The target is the thiol:disulfide interchange protein from Novipirellula, possibly just one domain of it. Proteins of this family typically use paired cysteines to make, break or swap disulfide bonds.

Target sequence: MSHVDKLKTSIVLLLVIFACQFQSASAQDVQWTHSPEQAVQWANQSKRMIIVSVGASWCHYCKKMDRDVWRNPTVARAIASEYVPLKLTDDQHRNLIKSMQISGYPATLIFTPDRRLVARMDGYVAPEKVLQTMQTLRVSIPPAPQVSRRVNPRL

The binder is a 67-residue minibinder with one main helix, followed by a loop and a small set of strands.

Starting binder sequence: MEWEKLSKDDAEVVLFMGVPPDLARNYTVLKFPIGDGRYIAYVRNDDEEAYYEYEIKNGEVYERRLD

Everything here, shapes and verdicts alike, comes from a structure prediction model's view of the interface and not from a laboratory.

In the starting design, helix 1 does most of the work. F16 sits deep among the target's P36, V40, I50, L86, L96, M100, F111 and R115, and its backbone hydrogen-bonds to R115. Beside it, M17 touches L96, M100 and F111, and V13 rests on N95 and S99. D9 and E12 hydrogen-bond to the target's N95. In the loop after the helix, R25 lies against S99 and Q101. The strands cover a second patch: T28 and L30 meet P145, F32 meets V147 and V151, Y42 meets V147, Y51 meets V151, and K31 hydrogen-bonds to the backbone of D114.

Each design below changes the template, meaning the best design so far. A substitution joins the template only if the prediction improves.

## Design 1: M17F

Q: M17 sits on helix 1, next to F16. Is the interaction with the target likely to be reinforced by M17F?

A: Yes, likely reinforced. Both side chains lie against the target's L96, M100 and F111, so the contact list at this position does not change. The binder does shift in its pose: E12 now also reaches H93 and the backbone of N95, while R25 lets go of S99 and Q101. A plausible reason is that an aromatic ring suits this greasy, partly aromatic surface better than a flexible methionine. F17 enters the template.

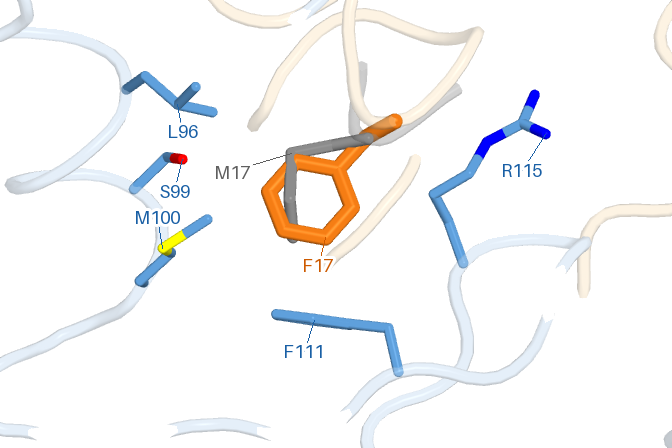
Close-up of M17F, with the old side chain in gray, the new one in orange and the target's L96, S99, M100, F111 and R115 in blue. Only one of the repeated predictions is pictured each time, with dashes for its possible hydrogen bonds; the discussion ignores those that don't recur across predictions.

## Design 2: F17L

Q: The same helix position now trades its ring for a smaller, branched side chain. Does binding survive F17L intact?

A: No, it is predicted to weaken. L17 still touches L96 and M100 and adds S99, but it loses the target's F111. The pose shifts as well: D9 and E12 give up their hydrogen bonds to N95, while D10 gains one there and E12 turns to H93 and P36. The likely cost is the missing aromatic ring, which leucine cannot replace. The template keeps F17.

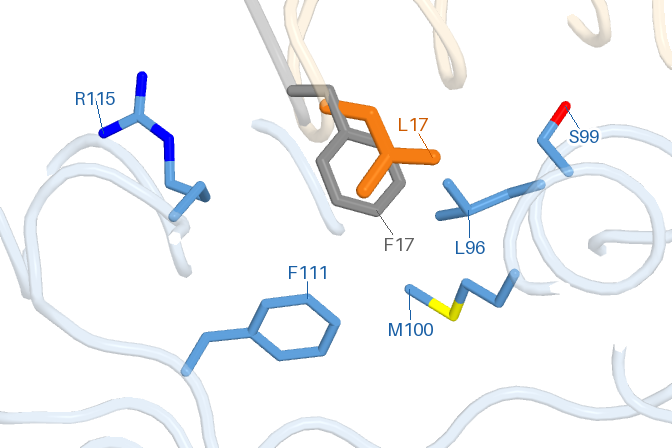
Close-up of F17L, with the target's L96, S99, M100, F111 and R115.

## Design 3: L30M

Q: L30 lies on strand 1, where in the current template it touches the target's V147. Would the binder bind better or worse after L30M?

A: Neither; binding should be similar. M30 rests on V147 just as L30 does, and no other contact changes. One uncharged, greasy side chain replaces another of similar size, which probably explains the quiet result. The template keeps L30.

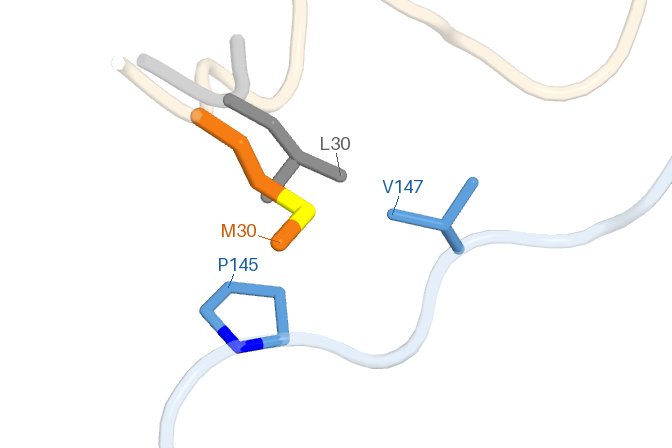
Close-up of L30M, with the target's P145 and V147.

## Design 4: D9E + L30E + R44A

Q: Three positions change together: D9 at the start of helix 1, L30 on strand 1 and R44 on strand 2. Real talk, are D9E + L30E + R44A bad news for binding?

A: No, good news: binding is predicted to rise. E9 still lies against the target's N95 but loses the hydrogen bond that D9 makes. E30 gives up L30's contact with V147, and position 44 only grazes V147 before and after. T28 picks up V147 instead. L30E and R44A both make the strand side of the binder more negative, which may suit a target region holding R149 and R150. The three arrive together, so none can claim the gain alone. All three join the template.

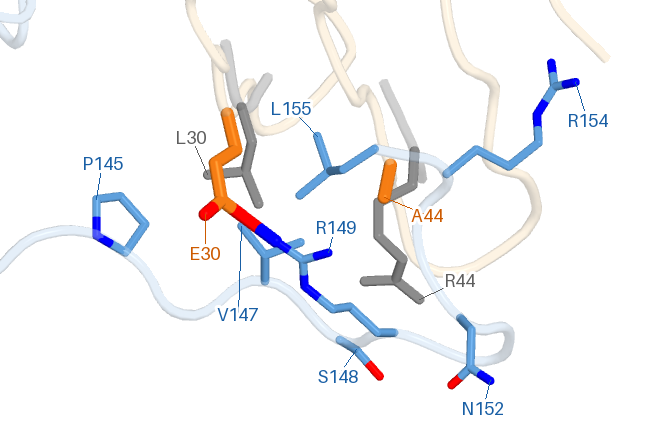
Close-up of R44A and L30E, with the target's P145, V147, S148, R149, N152, R154 and L155.

## Design 5: V13F + E49Q

Q: V13 faces the target from helix 1, and E49 sits on strand 3 near two target arginines. Are V13F + E49Q harmful or helpful?

A: Harmful, apparently, and by a large predicted margin. F13 still touches S99, as V13 does. Q49 stays near R150 but moves away from R149, and T28 loses V147. Phenylalanine is much bulkier than valine and may crowd the helix against the target, but the pair does not show which substitution does the damage. The template stays as it is.

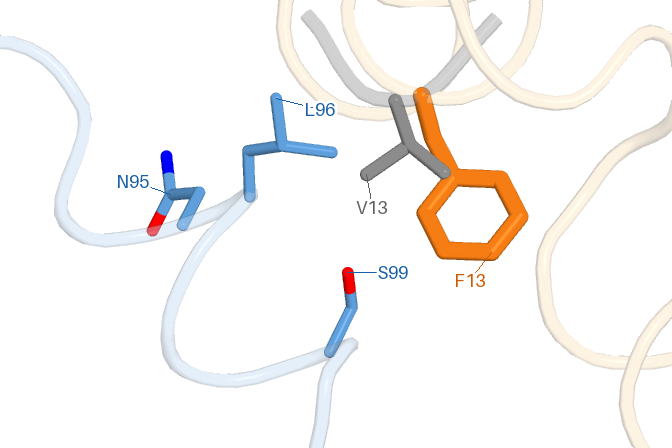
Close-up of V13F, with the target's N95, L96 and S99.

## Design 6: L15Q + R25M + Y52F

Q: L15 is on helix 1 near the target's P36, E37 and V40; R25 is in the loop, at the edge of Q101; Y52 is on strand 3, away from the target. Predict the outcome of L15Q + R25M + Y52F on complex formation.

A: Complex formation is predicted to be disfavoured. M25 settles onto M100, Q101 and L117, a clear gain over R25. Yet Q15 no longer comes near P36, F16 also loses P36, and E12 exchanges its N95 contacts for P36 and H93. D10 gains a hydrogen bond to N95, and F52 touches nothing. With the whole pose shifted, the contacts alone do not settle which substitution hurts. None is carried forward.

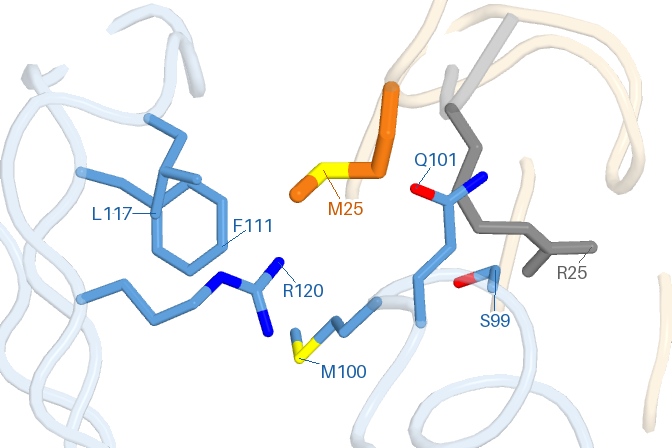
Close-up of R25M, with the old binder laid onto the new pose and the target's S99, M100, Q101, F111, L117 and R120.

## Design 7: K31E + F32E

Q: These neighbours sit on strand 1. K31 hydrogen-bonds to the backbone of D114 but lies close to the like-charged R115, while F32 has no lasting contact in the template. Is the interaction likely to be reinforced by K31E + F32E?

A: No, likely left as is. Both glutamates find opposite charges, with E31 forming a salt bridge to the target's R115 and E32 one to R149. F17 also gains contact with R115. Against that, the hydrogen bond to D114 goes, and T28 loses V147. The new charge pairs and the lost contacts may roughly cancel. The template keeps K31 and F32.

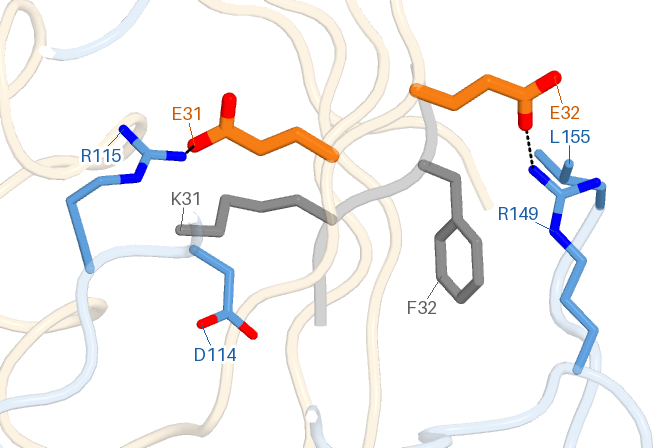
Close-up of K31E and F32E, with the target's D114, R115, R149 and L155.

## Design 8: E12R + A44E + L66F

Q: E12, on helix 1, touches H93, N95 and L96 and hydrogen-bonds to both the side chain and backbone of N95. A44 and L66 only skim the target. Does binding survive E12R + A44E + L66F intact?

A: No, it is predicted to weaken greatly. R12 abandons all of E12's contacts for one hydrogen bond to the backbone of Q92. E9 and D10 pick up hydrogen bonds around R94 and N95, but on the strand side T28 and Y42 lose V147, and K31 loses D114. E44 no longer touches the target, and F66 still only skims R154. Reversing the charge at position 12 probably matters, though the trio does not isolate it. The template is unchanged.

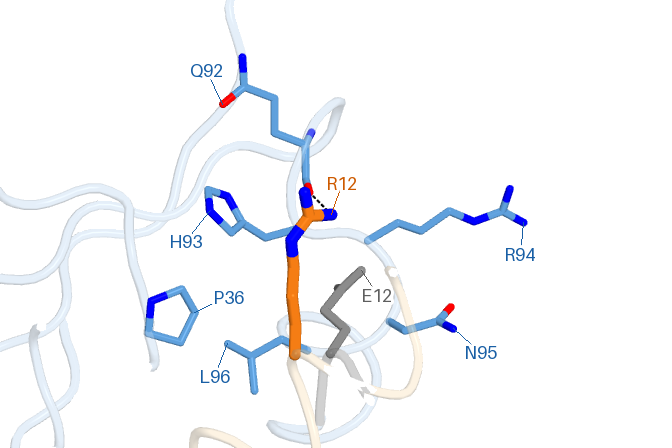
Close-up of E12R, with the target's P36, Q92, H93, R94, N95 and L96.

## Design 9: L23Y + R25M

Q: Both residues sit in the loop after helix 1. L23 makes no lasting contact, and R25 only skims Q101. Would the binder bind better or worse after L23Y + R25M?

A: Better, by prediction. M25 lies against the target's M100, Q101 and L117, while Y23 still touches nothing. D10 gains a hydrogen bond to N95, V13 gains contact with N95, and E12 leaves N95 but reaches P36. K31 loses its bond to D114. An uncharged, greasy side chain probably suits M100 and L117 better than a charged arginine, although L23Y may contribute too. Both enter the template.

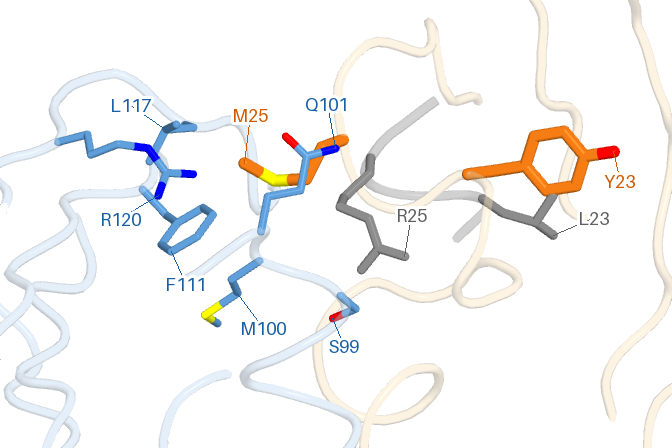
Close-up of R25M and L23Y, with the old binder laid onto the new pose and the target's S99, M100, Q101, F111, L117 and R120.

## Design 10: P20S + M25F + I34L

Q: Position 25 changes again, this time to an aromatic residue, alongside P20 in the loop and I34 on strand 1, neither of which touches the target. Real talk, are P20S + M25F + I34L bad news for binding?

A: Yes, binding is predicted to suffer. F25 keeps the same three partners, M100, Q101 and L117, and the other two positions remain out of contact. The contacts therefore do not explain the drop, and it cannot be pinned on any one of the three. The template keeps P20, M25 and I34.

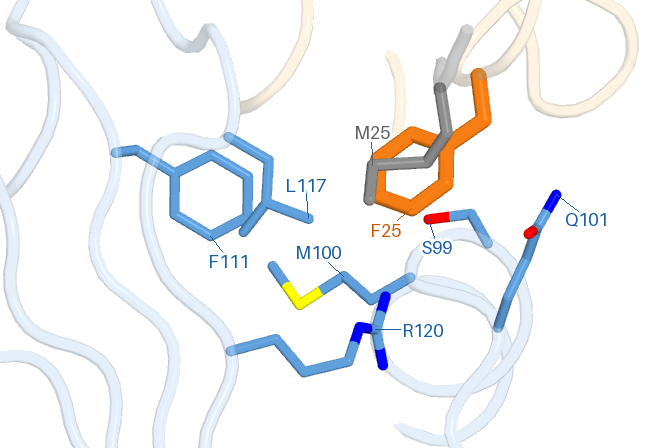
Close-up of M25F, with the target's S99, M100, Q101, F111, L117 and R120.

## Design 11: L15Q

Q: L15 now rests on the target's E37 from helix 1. Is L15Q, on its own, harmful or helpful?

A: Harmful, apparently, in the model's view. Q15 still rests on E37, and Y42 even gains V151, so the contact list shows no obvious loss. Glutamine is polar where leucine is greasy, and that may be what costs binding. The result also makes L15Q a likely contributor to the earlier setback with R25M and Y52F. L15 stays.

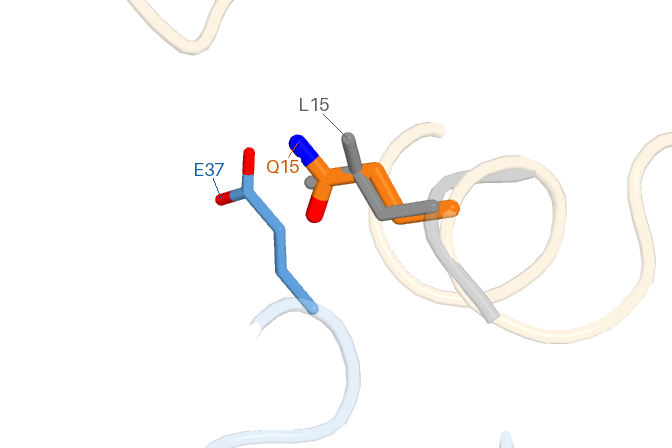
Close-up of L15Q, with the target's E37.

## Design 12: F17Y + A44V

Q: F17Y keeps the ring on helix 1 but adds a hydroxyl group; A44V enlarges a strand 2 residue that has no lasting contact. Predict the outcome of F17Y + A44V on complex formation.

A: Complex formation is predicted to be strongly disfavoured. Y17 holds on to L96 and F111 and hydrogen-bonds to S99, but loses M100. M25 loses Q101, and V44 touches nothing. The added polar group may fit poorly in a mostly greasy spot, even with its new hydrogen bond, though A44V cannot be ruled out. The template keeps F17 and A44.

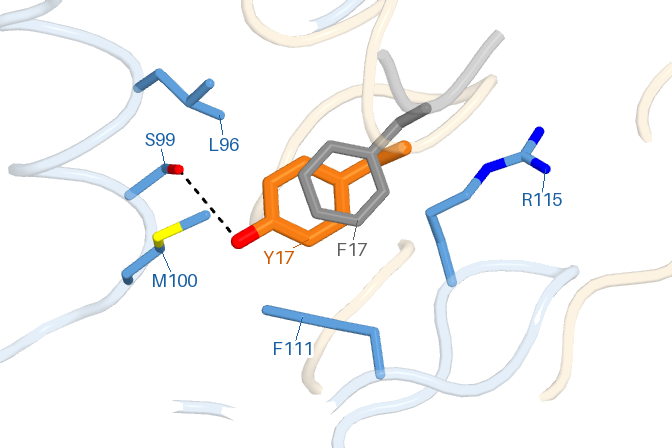
Close-up of F17Y, with the target's L96, S99, M100, F111 and R115.

## Design 13: E4R + Y52F

Q: E4, in the loop before helix 1, and Y52, on strand 3, both sit away from the target. Is the interaction likely to be reinforced by E4R + Y52F?

A: Yes, likely reinforced. Yet neither R4 nor F52 makes a lasting contact, and no other contact changes. The interface offers no explanation, and the pair does not show which substitution matters. Both join the template.

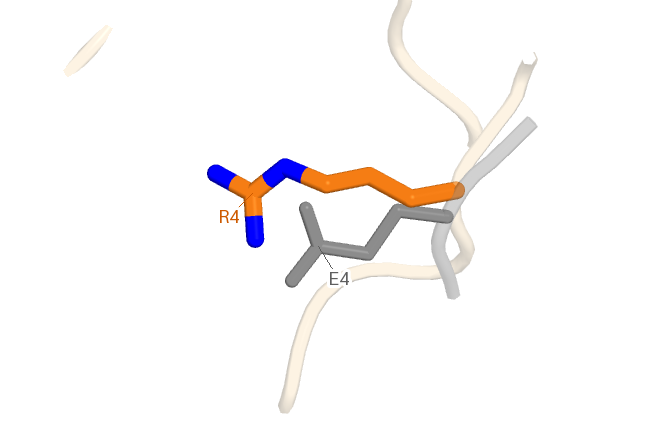
Close-up of E4R, where no target residue is close enough to be drawn.

## Design 14: V13N

Q: V13 now touches N95, L96 and S99 from helix 1. Does binding survive V13N intact?

A: No, it is predicted to weaken. N13 swaps all that packing for one hydrogen bond to N95. Others appear nearby, from the backbone of E9 and from E12, both to N95, and P21 meets S99. But D10 loses its own bond to N95, and E12 leaves P36 and H93. Extra polar contacts probably do not repay the loss of a greasy side chain here. V13 stays.

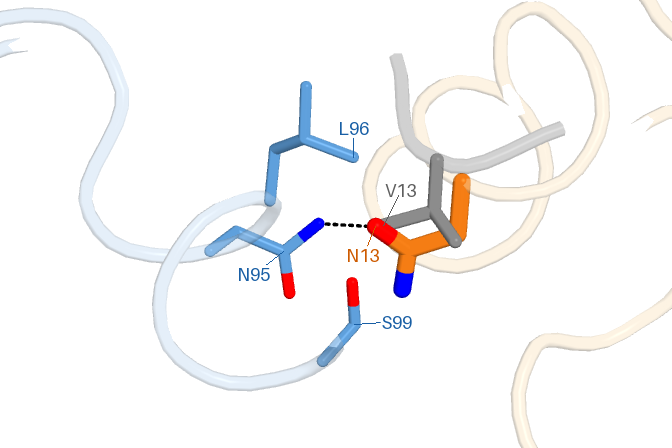
Close-up of V13N, with the target's N95, L96 and S99.

## Design 15: E9K + F16S

Q: E9 lies against N95, and F16 fills the greasy pocket at the centre of the helix contact. Would the binder bind better or worse after E9K + F16S?

A: Worse, apparently, and by a large predicted margin. The model no longer places the binder reliably, so there are no new contacts to interpret. Serine is small and polar, and probably cannot fill the space of F16's ring, but E9K changes at the same time and may share the blame. The template keeps E9 and F16.

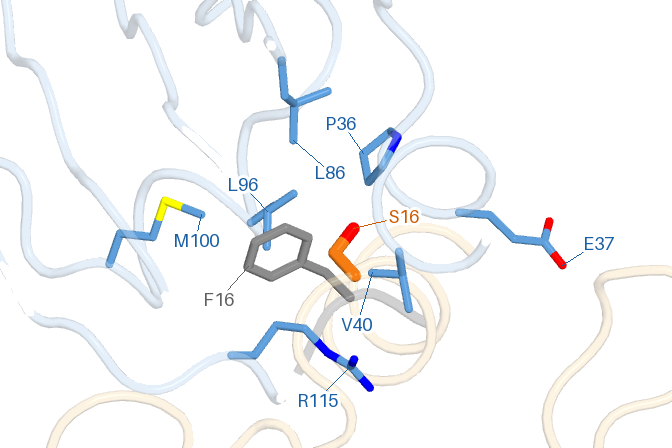
Close-up of F16S, with the variant laid onto the earlier design's pose and the target's P36, E37, V40, L86, L96, M100 and R115.

## Design 16: E49Q

Q: In the present template, E49 on strand 3 forms a salt bridge with the target's R149. Real talk, is E49Q alone bad news for binding?

A: No, it's neutral news: predicted binding stays about the same. Q49 gives up the salt bridge and only brushes R149 and R150. This charge pair probably contributes little overall. The result also makes V13F the likelier culprit in the earlier pair, although the template has changed since then. E49 stays.

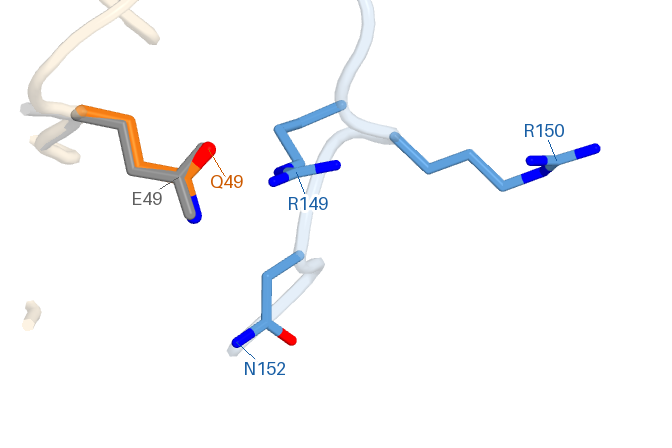
Close-up of E49Q, with the target's R149, R150 and N152.

## Design 17: M25D

Q: M25 lies in the loop against M100, Q101 and L117. Is M25D harmful or helpful?

A: Harmful, apparently, with a large predicted loss. D25 merely skims Q101 and N152, and the pose shifts. V13 loses L96, N26 loses its hydrogen bond to Q101, and T28 loses V147. A short, charged side chain is likely a poor substitute for methionine beside greasy M100 and L117. M25 stays.

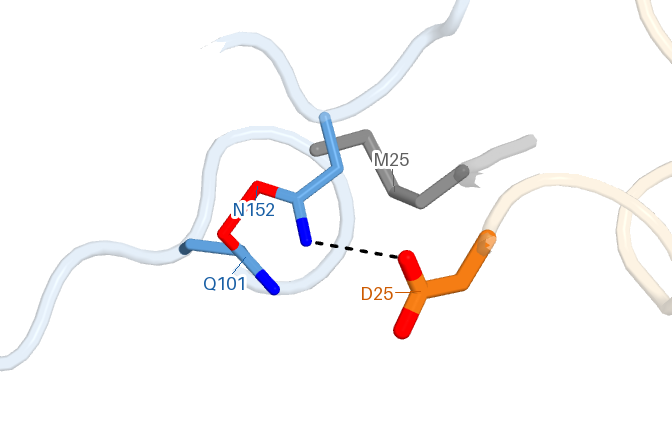
Close-up of M25D, with the old binder laid onto the new pose and the target's Q101 and N152.

## Design 18: F17Y + E48D

Q: Tyrosine returns at position 17, now with E48D on strand 3, where E48 touches nothing. Predict the outcome of F17Y + E48D on complex formation.

A: Complex formation is predicted to be disfavoured. Y17 keeps L96 and F111 but again loses M100, this time with no hydrogen bond to S99. M25 gains F111 but loses Q101, V13 loses S99, and N26 loses its bond to Q101. D48 stays out of contact. Both pairs containing F17Y fare worse, which fits a dislike of the added polar group, but neither isolates it. The template keeps F17 and E48.

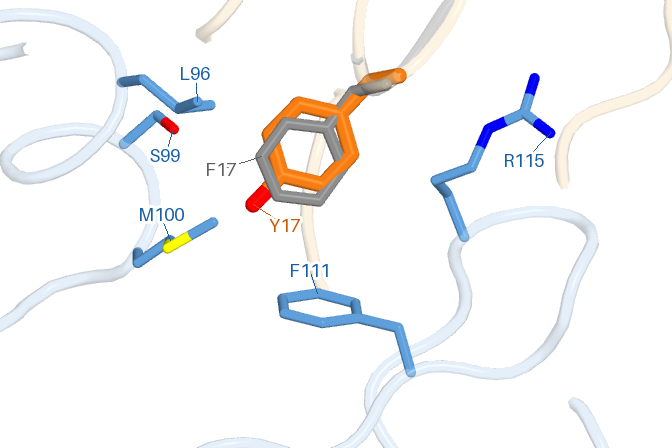
Close-up of F17Y, with the target's L96, S99, M100, F111 and R115.

## Design 19: F16K

Q: F16 touches eight target residues from helix 1, and its backbone hydrogen-bonds to R115. Is the interaction likely to be reinforced by F16K?

A: No, likely undermined, and severely. The model again fails to settle on a dependable pose, so no replacement contacts can be read. A positively charged lysine is probably ill suited to a greasy pocket with R115 at its edge. Here the loss belongs to position 16 alone. F16 stays.

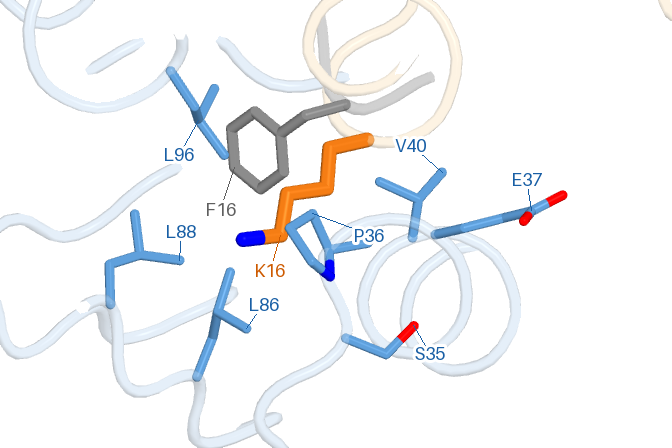
Close-up of F16K, with the variant laid onto the earlier design's pose and the target's S35, P36, E37, V40, L86, L88 and L96.

## The final design

The best design is the template formed with E4R + Y52F. It differs from the start by E4R, D9E, M17F, L23Y, R25M, L30E, R44A and Y52F, and is predicted to bind far better than the starting design.

Final binder sequence: MEWRKLSKEDAEVVLFFGVPPDYAMNYTVEKFPIGDGRYIAYVANDDEEAYFEYEIKNGEVYERRLD

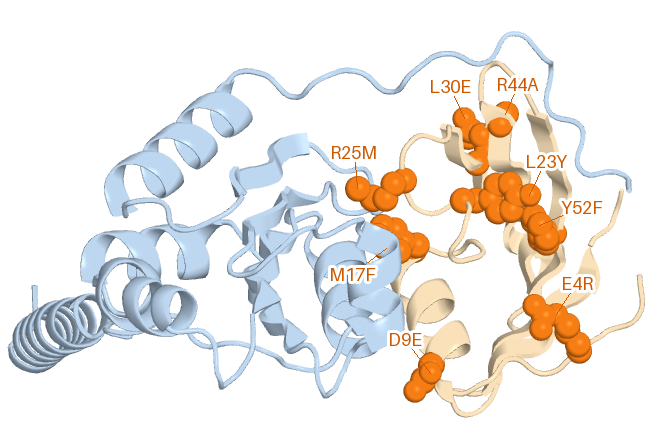
The whole final complex, with the target in pale blue, the binder in pale orange and the side chains that differ from the start as orange spheres.

## What this target wants from a binder

Q: Which positions carry the interface, and what does each need?

A: The predictions favor a greasy helix face, centred on F16 in the pocket lined by P36, V40, I50, L86, L96, M100 and F111. Replacing F16 with lysine alone is enough to lose a dependable pose. Position 17 favors phenylalanine over methionine or leucine, and probably over tyrosine. Position 13 favors valine: asparagine is worse alone, and phenylalanine is probably too large. Position 15 favors leucine over glutamine.

In the loop, position 25 favors methionine against M100 and L117. Aspartate is clearly worse there; the evidence against arginine and phenylalanine comes only from combined substitutions. Near N95 and H93, an acidic residue at position 12 looks useful, though E12R never appears alone.

The strand side seems more forgiving. L30M, E49Q and the pair K31E + F32E change little, so a new salt bridge there does not guarantee a gain. L30E does belong to an improved trio, so negative charge near the target's arginines remains reasonable, if unproven.

What to avoid, by these predictions, is polar or charged side chains in the greasy helix and loop contacts, even when they bring new hydrogen bonds. And as E4R + Y52F shows, a predicted gain can come from residues that never touch the target, for reasons the contacts do not reveal.